Editing a minibinder against a barstar domain protein

The target is a barstar (barnase inhibitor) domain-containing protein from Betaproteobacteria, possibly just one domain of it. The site spans helices, strands and loops, with both hydrophobic and charged side chains.

Target sequence: MSALPPADSMQARLADAARSGVFSAQPAAAARAARVAEQAGLLLIGIDLKDTRDQASLLQALADTLGFPDTFGHNLDALGDSLGDLSWLPESRGYLLHLSNCAKPVERCKDDFDALVGVLNDAADEWRGRGTPFWVLIDQPHSRSRPFMASA

Starting minibinder, 86 residues: MKDIKKLVKIVADNVPDKNLKKLYDELMQTEFEERLKIVLEFIKKHVKSEEVEELLKKLEKKGKLNAFAVFLKHGIYEKVIKKAQQ

All structures and binding effects here are computed, and it would take experiments to confirm them. Edits always refer to the binder, and each mutant is built from and compared with the best design so far.

1. E33A, A67P and K73M change Glu33, which grazes target Gly46 and Ser100; Ala67, which grazes target Asp64, Thr65 and Gly67; and Lys73, which salt-bridges target Glu38. This trio is under evaluation, and the result is a looser predicted binder than the start. Ala33 meets target Asp48 and Pro67 meets target Thr65 and Gly67, but binder positions 35 and 73 lose their salt bridges to Glu38. Proline may also strain helix 5.

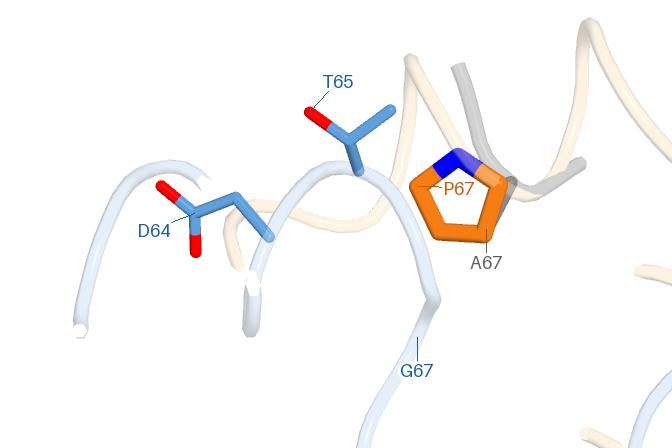
A67P beside target Asp64, Thr65 and Gly67, with the old side chain gray, the new one orange and target residues blue. Here and below, any dashes link polar atoms that lie close in one sampled model; only those that persist from model to model count as bonds in the text.

2. M1F, E31A and F71Y replace Met1, resting on target Trp88; Glu31, brushing target Ala31; and Phe71, lying against target Leu89 and Pro90. Owing to these edits, the modelled complex weakens greatly. Phe1 and Tyr71 keep the same partners and Ala31 loses only a marginal one, so the contacts don't explain the drop.

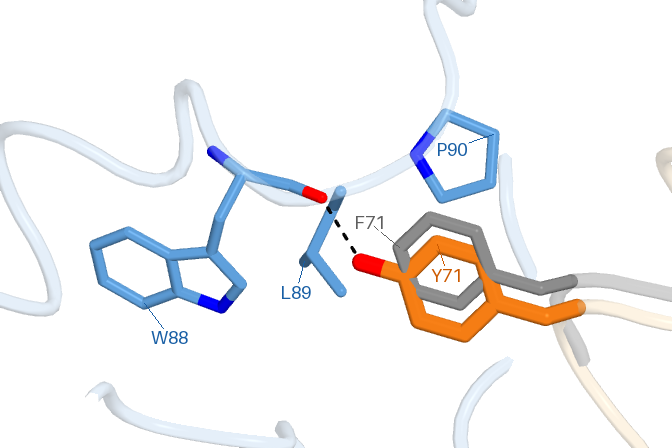
F71Y with target Trp88, Leu89 and Pro90.

3. E50K, V52A and Q85M alter residues with no lasting target contact. If the binder undergoes these edits, its complex is predicted to form more readily, so they carry forward. The new residues make no steady contact either. An indirect effect on charge or helix stability is possible.

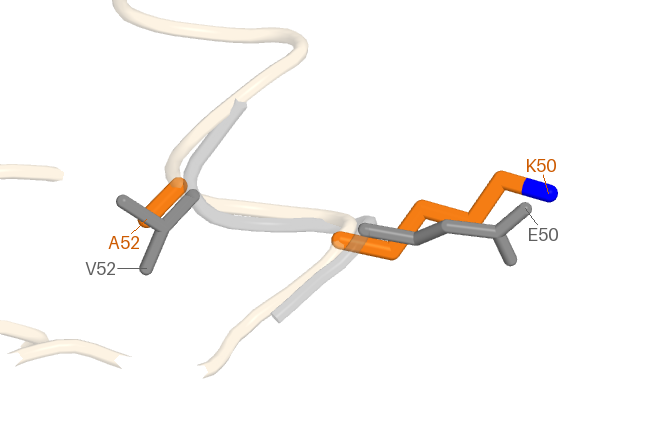
E50K and V52A, with no target residue near enough to draw.

4. Q29N, R35F and K73V replace Gln29, which has no steady partner, and binder Arg35 and Lys73, both salt-bridged to target Glu38. It is this set that is tested, and the result is a tighter predicted binder, now the best design so far. Phe35 settles on target Leu44, Asn29 grazes target Arg35, and Val73 grazes Glu38. Binder Met28 moves from target Glu38 and Gln39 to Arg35, while binder Phe32 trades target Ile45 for Ala34 and His98. Hydrophobic packing plausibly outweighs the lost salt bridges, though no edit is isolated.

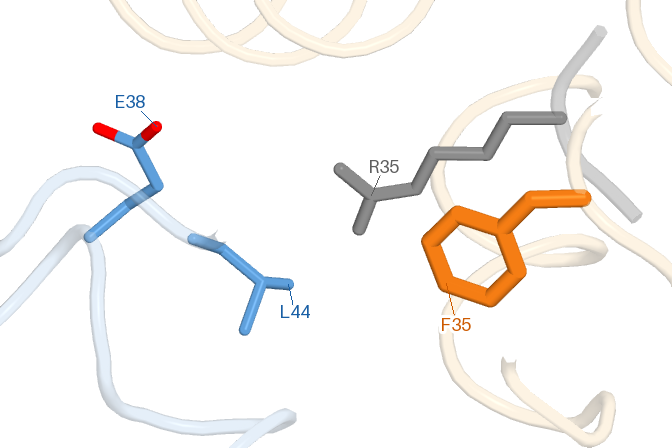
R35F with target Glu38 and Leu44.

5. M1L, M28A and F71I change Met1, on target Gly67 and Trp88; Met28, on target Arg35; and Phe71, on target Leu89 and Pro90. Owing to this combination, the predicted complex weakens sharply. No reliable binding pose emerges, perhaps because several packing points are disturbed at once.

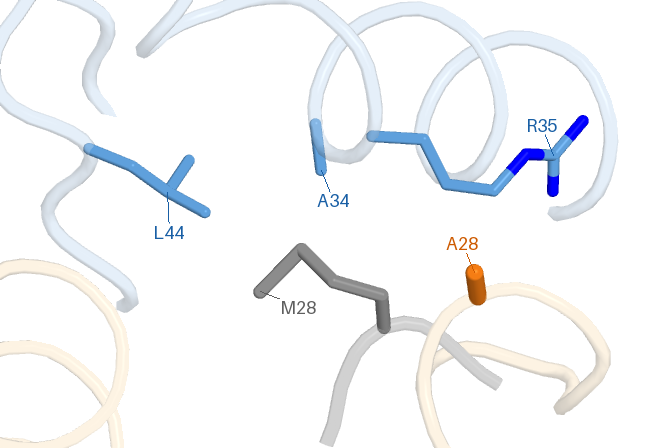
M28A with target Ala34, Arg35 and Leu44.

6. M28L, E33M and Y77R affect Met28, against target Arg35; Glu33, against target Ser100; and Tyr77, against target Glu38 and Gln39. If the binder takes these edits, its complex is expected to form far less readily. Leu28 and Met33 retain the old partners, and Arg77 gains a salt bridge and a backbone hydrogen bond with target Glu38. Binder Tyr24 engages Glu38 too, but binder His74 loses its hydrogen bond and packing there. The new partners may displace a more useful one.

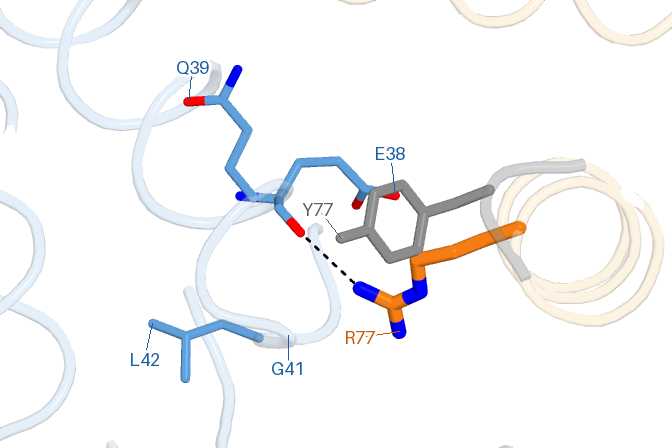
Y77R with target Glu38, Gln39, Gly41 and Leu42.

7. F32P, K64N and F71W replace Phe32, which covers target Ala34, Leu44, Gly46 and His98; Lys64, hydrogen-bonded to the backbone of target Phe68; and Phe71, on target Leu89 and Pro90. With these under evaluation, the resulting binder is predicted to be much looser. Pro32 keeps only Ala34 and Leu44, Asn64 loses the bond, and Trp71 retains its partners. Lost strand coverage and a proline in helix 3 are plausible costs.

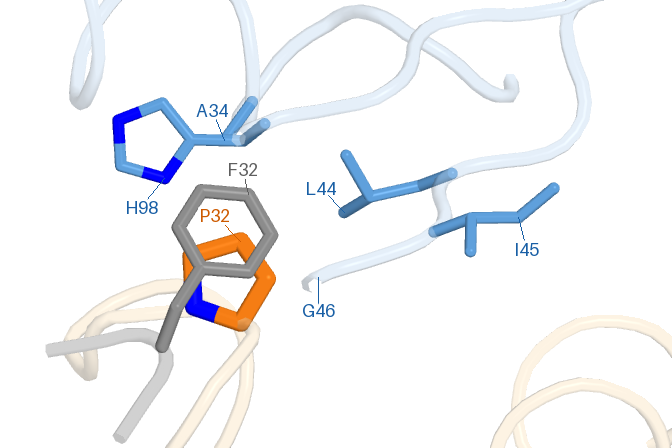
F32P with target Ala34, Leu44, Ile45, Gly46 and His98.

8. Y24D, M28E and Y77L change Tyr24, skimming target Glu38; Met28, on target Arg35; and Tyr77, on target Glu38 and Gln39. Owing to these edits, the computed complex weakens greatly, leaving the binder's placement uncertain. New carboxylates near Glu38 could be repelled, and Tyr77's ring is gone as well.

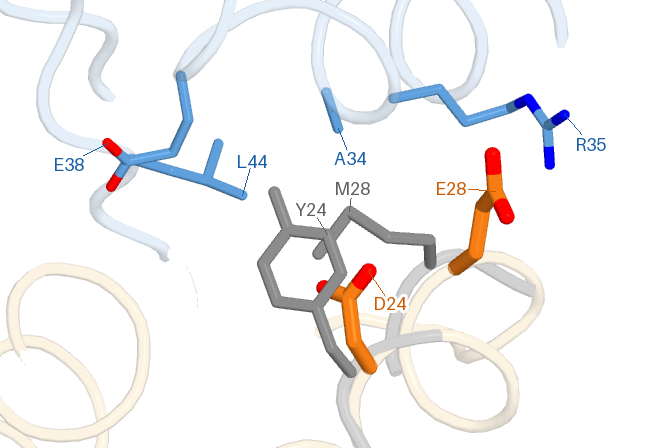
M28E and Y24D, overlaid on the earlier design's pose, with target Ala34, Arg35, Glu38 and Leu44.

9. M1S, K64F and A67Y alter Met1, on target Gly67 and Trp88; Lys64, bonded to the target's Phe68 backbone; and Ala67, just reaching target Asp64, Thr65 and Gly67. If the binder undergoes all three, its complex is predicted to form much less readily. There is no dependable pose to inspect, but tyrosine may crowd the space alanine occupies, and phenylalanine's side chain cannot donate lysine's hydrogen bond.

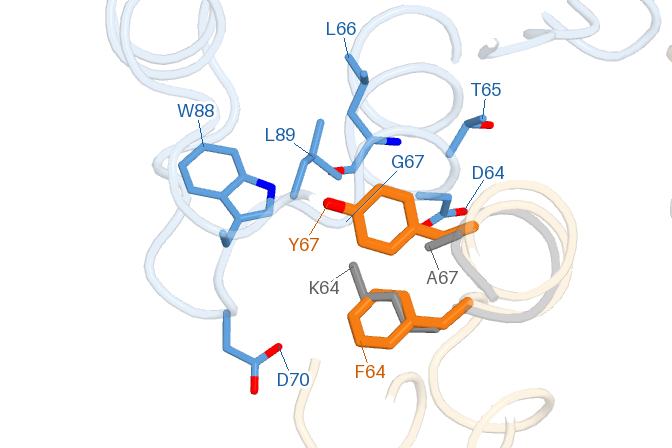
A67Y and K64F, overlaid on the earlier design's pose, with target residues including Asp64, Thr65, Gly67 and Trp88.

10. F32R, F71S and Y77Q replace Phe32, on the patch around target Leu44; Phe71, on target Leu89 and Pro90; and Tyr77, on target Glu38 and Gln39. It is this trio that is assessed, and the mutant is a far looser predicted binder. Its position on the target is unresolved, probably because polar side chains cannot supply the packing of the aromatic rings.

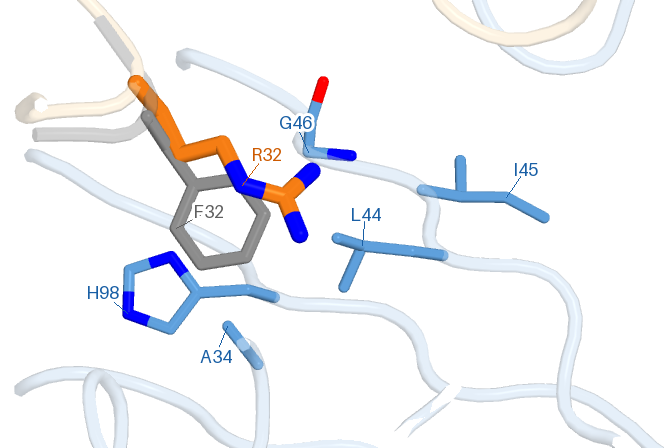
F32R, overlaid on the earlier design's pose, with target Ala34, Leu44, Ile45, Gly46 and His98.

11. A12L, K21A, E41K and K83P fall in helices 1, 2, 3 and 5, at residues without steady target contacts. Owing to these edits, the modelled complex strengthens, and this becomes the best design so far. None of the replacements holds the target either, so the contacts offer no explanation. The binder's own packing or charge may be responsible.

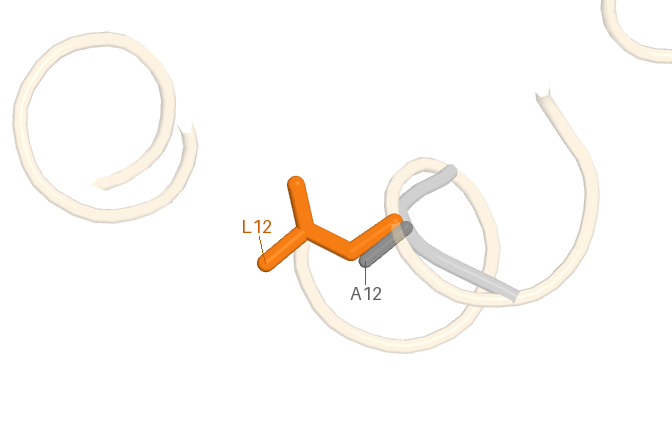
A12L, with no target residue near enough to draw.

12. M1S, F71H, I81V and M85Q change Met1, on target Gly67 and Trp88; Phe71, on target Leu89 and Pro90; Ile81, without a steady partner; and Met85, which now rests on target Gln39. If the binder takes these edits, its complex is expected to form less readily. Gln85 keeps Gln39 and Val81 stays uninvolved, but Ser1 lets go and His71 keeps only Pro90. Thinner hydrophobic cover on that target loop is the likely cost.

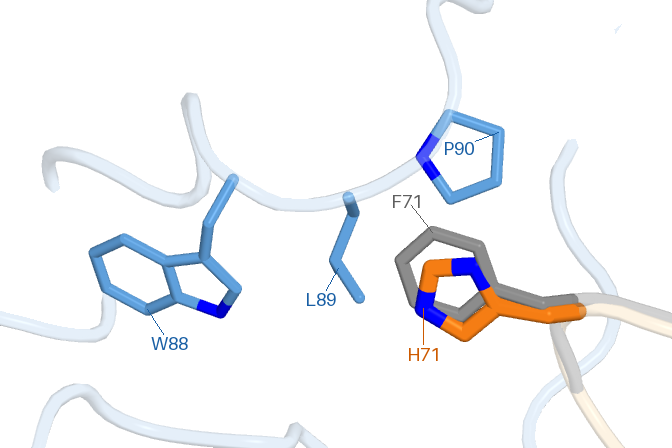
F71H with target Trp88, Leu89 and Pro90.

13. E33D, F35W, V73I and Y77R replace Glu33, near the like charge of target Asp48; Phe35, on target Leu44; Val73, grazing target Glu38; and Tyr77, on target Glu38 and Gln39. This set is under evaluation, and the result is a much looser predicted binder. Asp33 hydrogen-bonds to target Ser100, while Trp35 and Ile73 keep their partners. As in mutant 6, Arg77 salt-bridges Glu38 and binder His74 loses it, again suggesting a poor exchange.

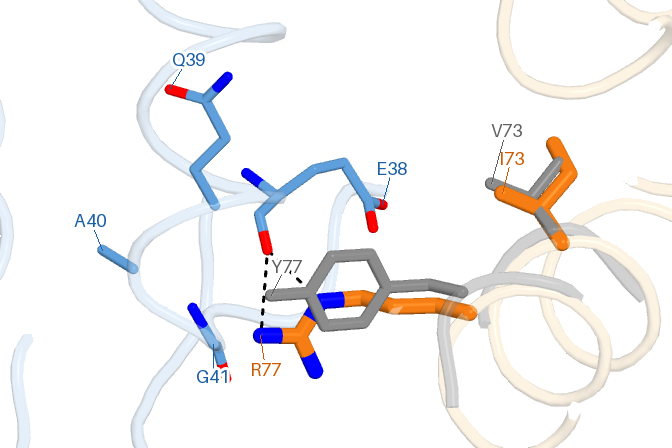
Y77R and V73I with target Glu38, Gln39, Ala40 and Gly41.

14. M1S, A21L and F71H alter Met1, on target Gly67 and Trp88; Ala21, outside the interface; and Phe71, on target Leu89 and Pro90. Owing to these edits, the predicted complex weakens. Ser1 and Leu21 have no steady partners, and His71 loses Leu89. The match with mutant 12 implicates the shared M1S and F71H, without separating them.

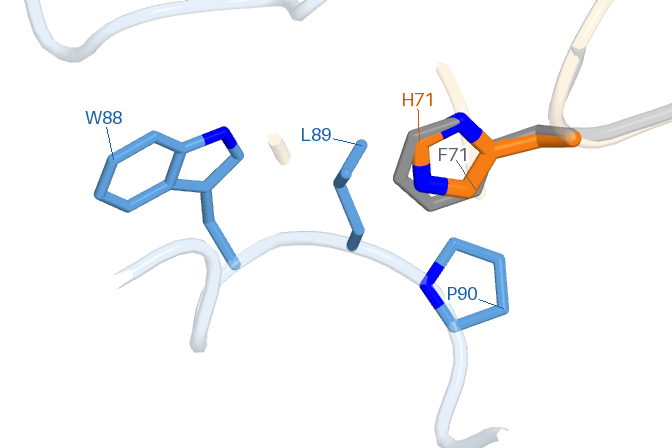
F71H beside target Trp88, Leu89 and Pro90.

15. K64T, F71N and H74Q change Lys64, bonded to the target's Phe68 backbone; Phe71, on target Leu89 and Pro90; and His74, which hydrogen-bonds to target Glu38 and lies against it, Leu43 and Pro90. If the binder undergoes these edits, its complex is predicted to form far less readily. No trustworthy pose remains. Losing both rings around Pro90 may contribute, as may threonine's shorter reach.

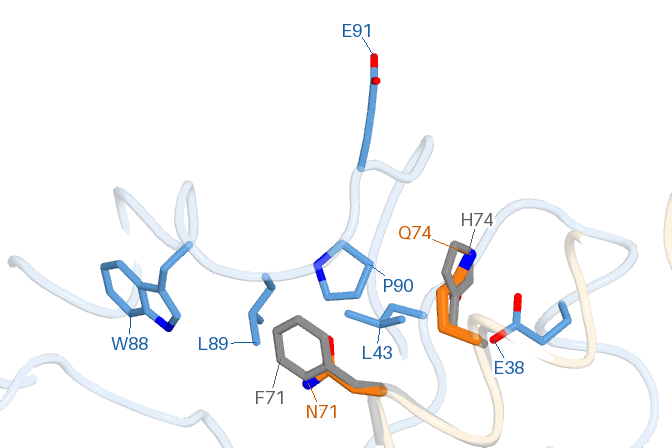
H74Q and F71N, overlaid on the earlier design's pose, with target residues including Glu38, Leu43, Leu89 and Pro90.

16. M1L, V70M and V73G replace Met1, on target Gly67 and Trp88; Val70, on target Leu43 and Ile45; and Val73, brushing target Glu38. It is this combination that is tested, and the binder is computed to be far looser. Leu1 keeps only Trp88, Met70 keeps its partners, and Gly73 has none. Binder His74 stops packing against Glu38, while binder Glu33 bonds to target Ser100. These modest shifts explain little, but methionine may fit poorly and glycine may destabilize helix 5.

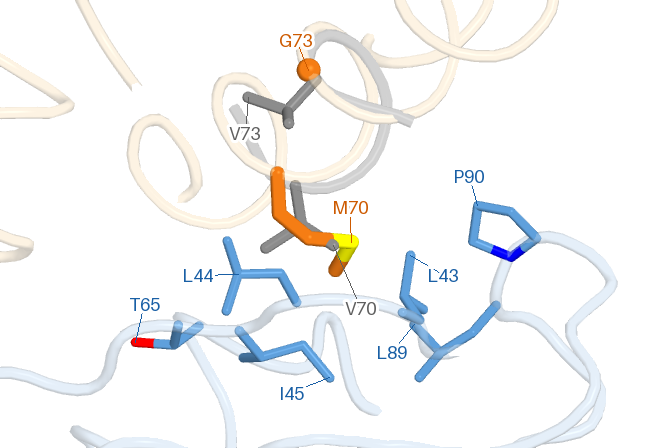
V70M and V73G with target residues including Leu43, Ile45, Thr65 and Leu89.

17. M28R, V70A and Y77P affect Met28, on target Arg35 and Leu44; Val70, on target Leu43 and Ile45; and Tyr77, on target Glu38 and Gln39. Owing to these edits, the modelled complex weakens severely and has no well-defined arrangement. Each is suspect: Arg28 could repel target Arg35, alanine offers less packing surface, and proline tends to break helices.

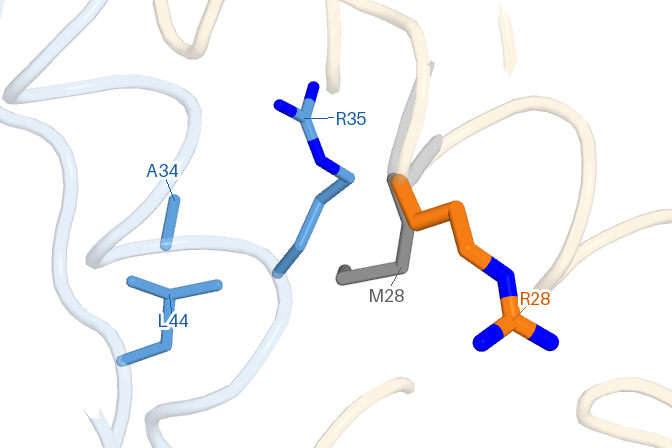
M28R, overlaid on the earlier design's pose, with target Ala34, Arg35 and Leu44.

18. F35I, H74F and Y77R change Phe35, on target Leu44; His74, touching target Glu38, Leu43 and Pro90; and Tyr77, on target Glu38 and Gln39. If the binder takes these edits, its complex is expected to form much less readily. Phe74 exchanges Glu38 for target Glu91, Arg77 salt-bridges Glu38, and binder positions 28, 32 and 35 all lose Leu44. Uncovering that leucine and removing histidine's hydrogen bond probably both hurt.

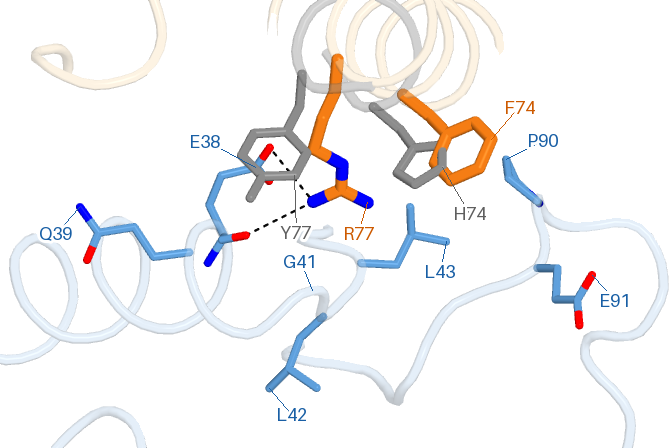
H74F and Y77R with target residues including Glu38, Leu43, Pro90 and Glu91.

19. F32S, E33I, F71Y and Y77A replace Phe32, on the patch around target Leu44; Glu33, near target Asp48; Phe71, on target Leu89 and Pro90; and Tyr77, on target Glu38 and Gln39. With these under evaluation, the result is a looser predicted binder. Ser32 hydrogen-bonds to target His98, Ile33 meets Asp48, Tyr71 adds a bond to the target's Trp88 backbone, and Ala77 keeps only Glu38, whose backbone now bonds to binder Lys82. The new bonds may only partly repay the lost packing, including Met28's against Leu44.

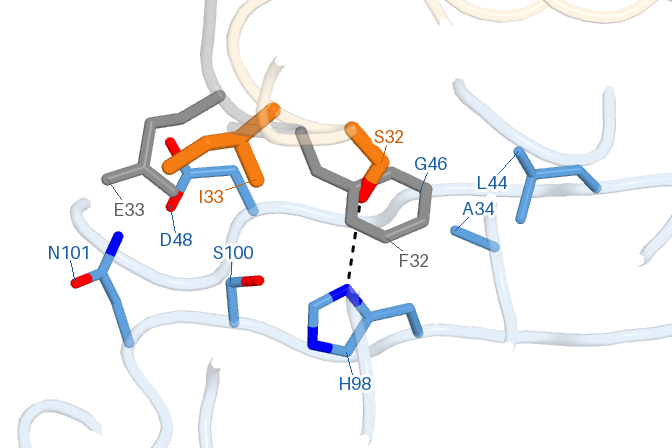
F32S and E33I with target residues including Leu44, Gly46, Asp48 and His98.

The overall best is mutant 11, predicted to bind far better than the start. It carries E50K, V52A and Q85M; Q29N, R35F and K73V; and A12L, K21A, E41K and K83P.

Final sequence: MKDIKKLVKIVLDNVPDKNLAKLYDELMNTEFEEFLKIVLKFIKKHVKSKEAEELLKKLEKKGKLNAFAVFLVHGIYEKVIKPAMQ

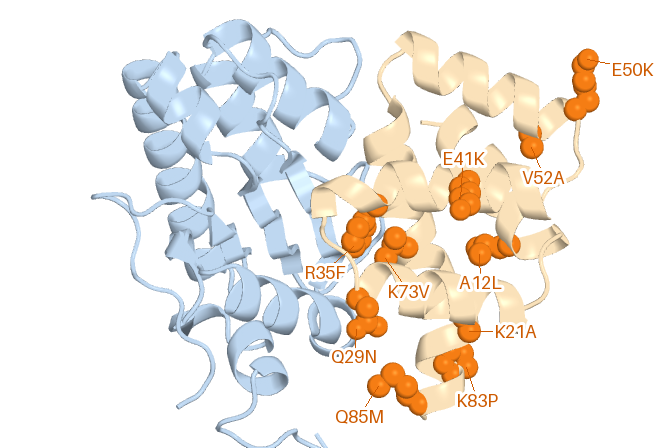
The whole final complex, with the target pale blue, the binder pale orange and side chains that differ from the start as orange spheres.

The predictions favor a binder that covers the target's strands and neighboring loop with hydrophobic side chains, although grouped edits make each position's role an inference. That means aromatic Phe32 and Phe35 with flexible Met28 around target Leu44, compact Val70 on target Leu43 and Ile45, Phe71 on target Leu89 and Pro90, and Met1 on target Trp88.

For the polar parts of the site, they favor His74 hydrogen-bonding to target Glu38, Tyr77's ring against target Glu38 and Gln39, and Lys64 reaching the target's Phe68 backbone. Salt bridges to Glu38 appear dispensable, and edits outside the interface can improve predicted binding.

They disfavor combinations that shrink the hydrophobic anchors or make them polar, put a charge at binder position 28 or arginine at 77, or introduce proline or glycine where the binder's helices face the target. Added hydrogen bonds do not rescue predicted binding in the mutants that give up established packing.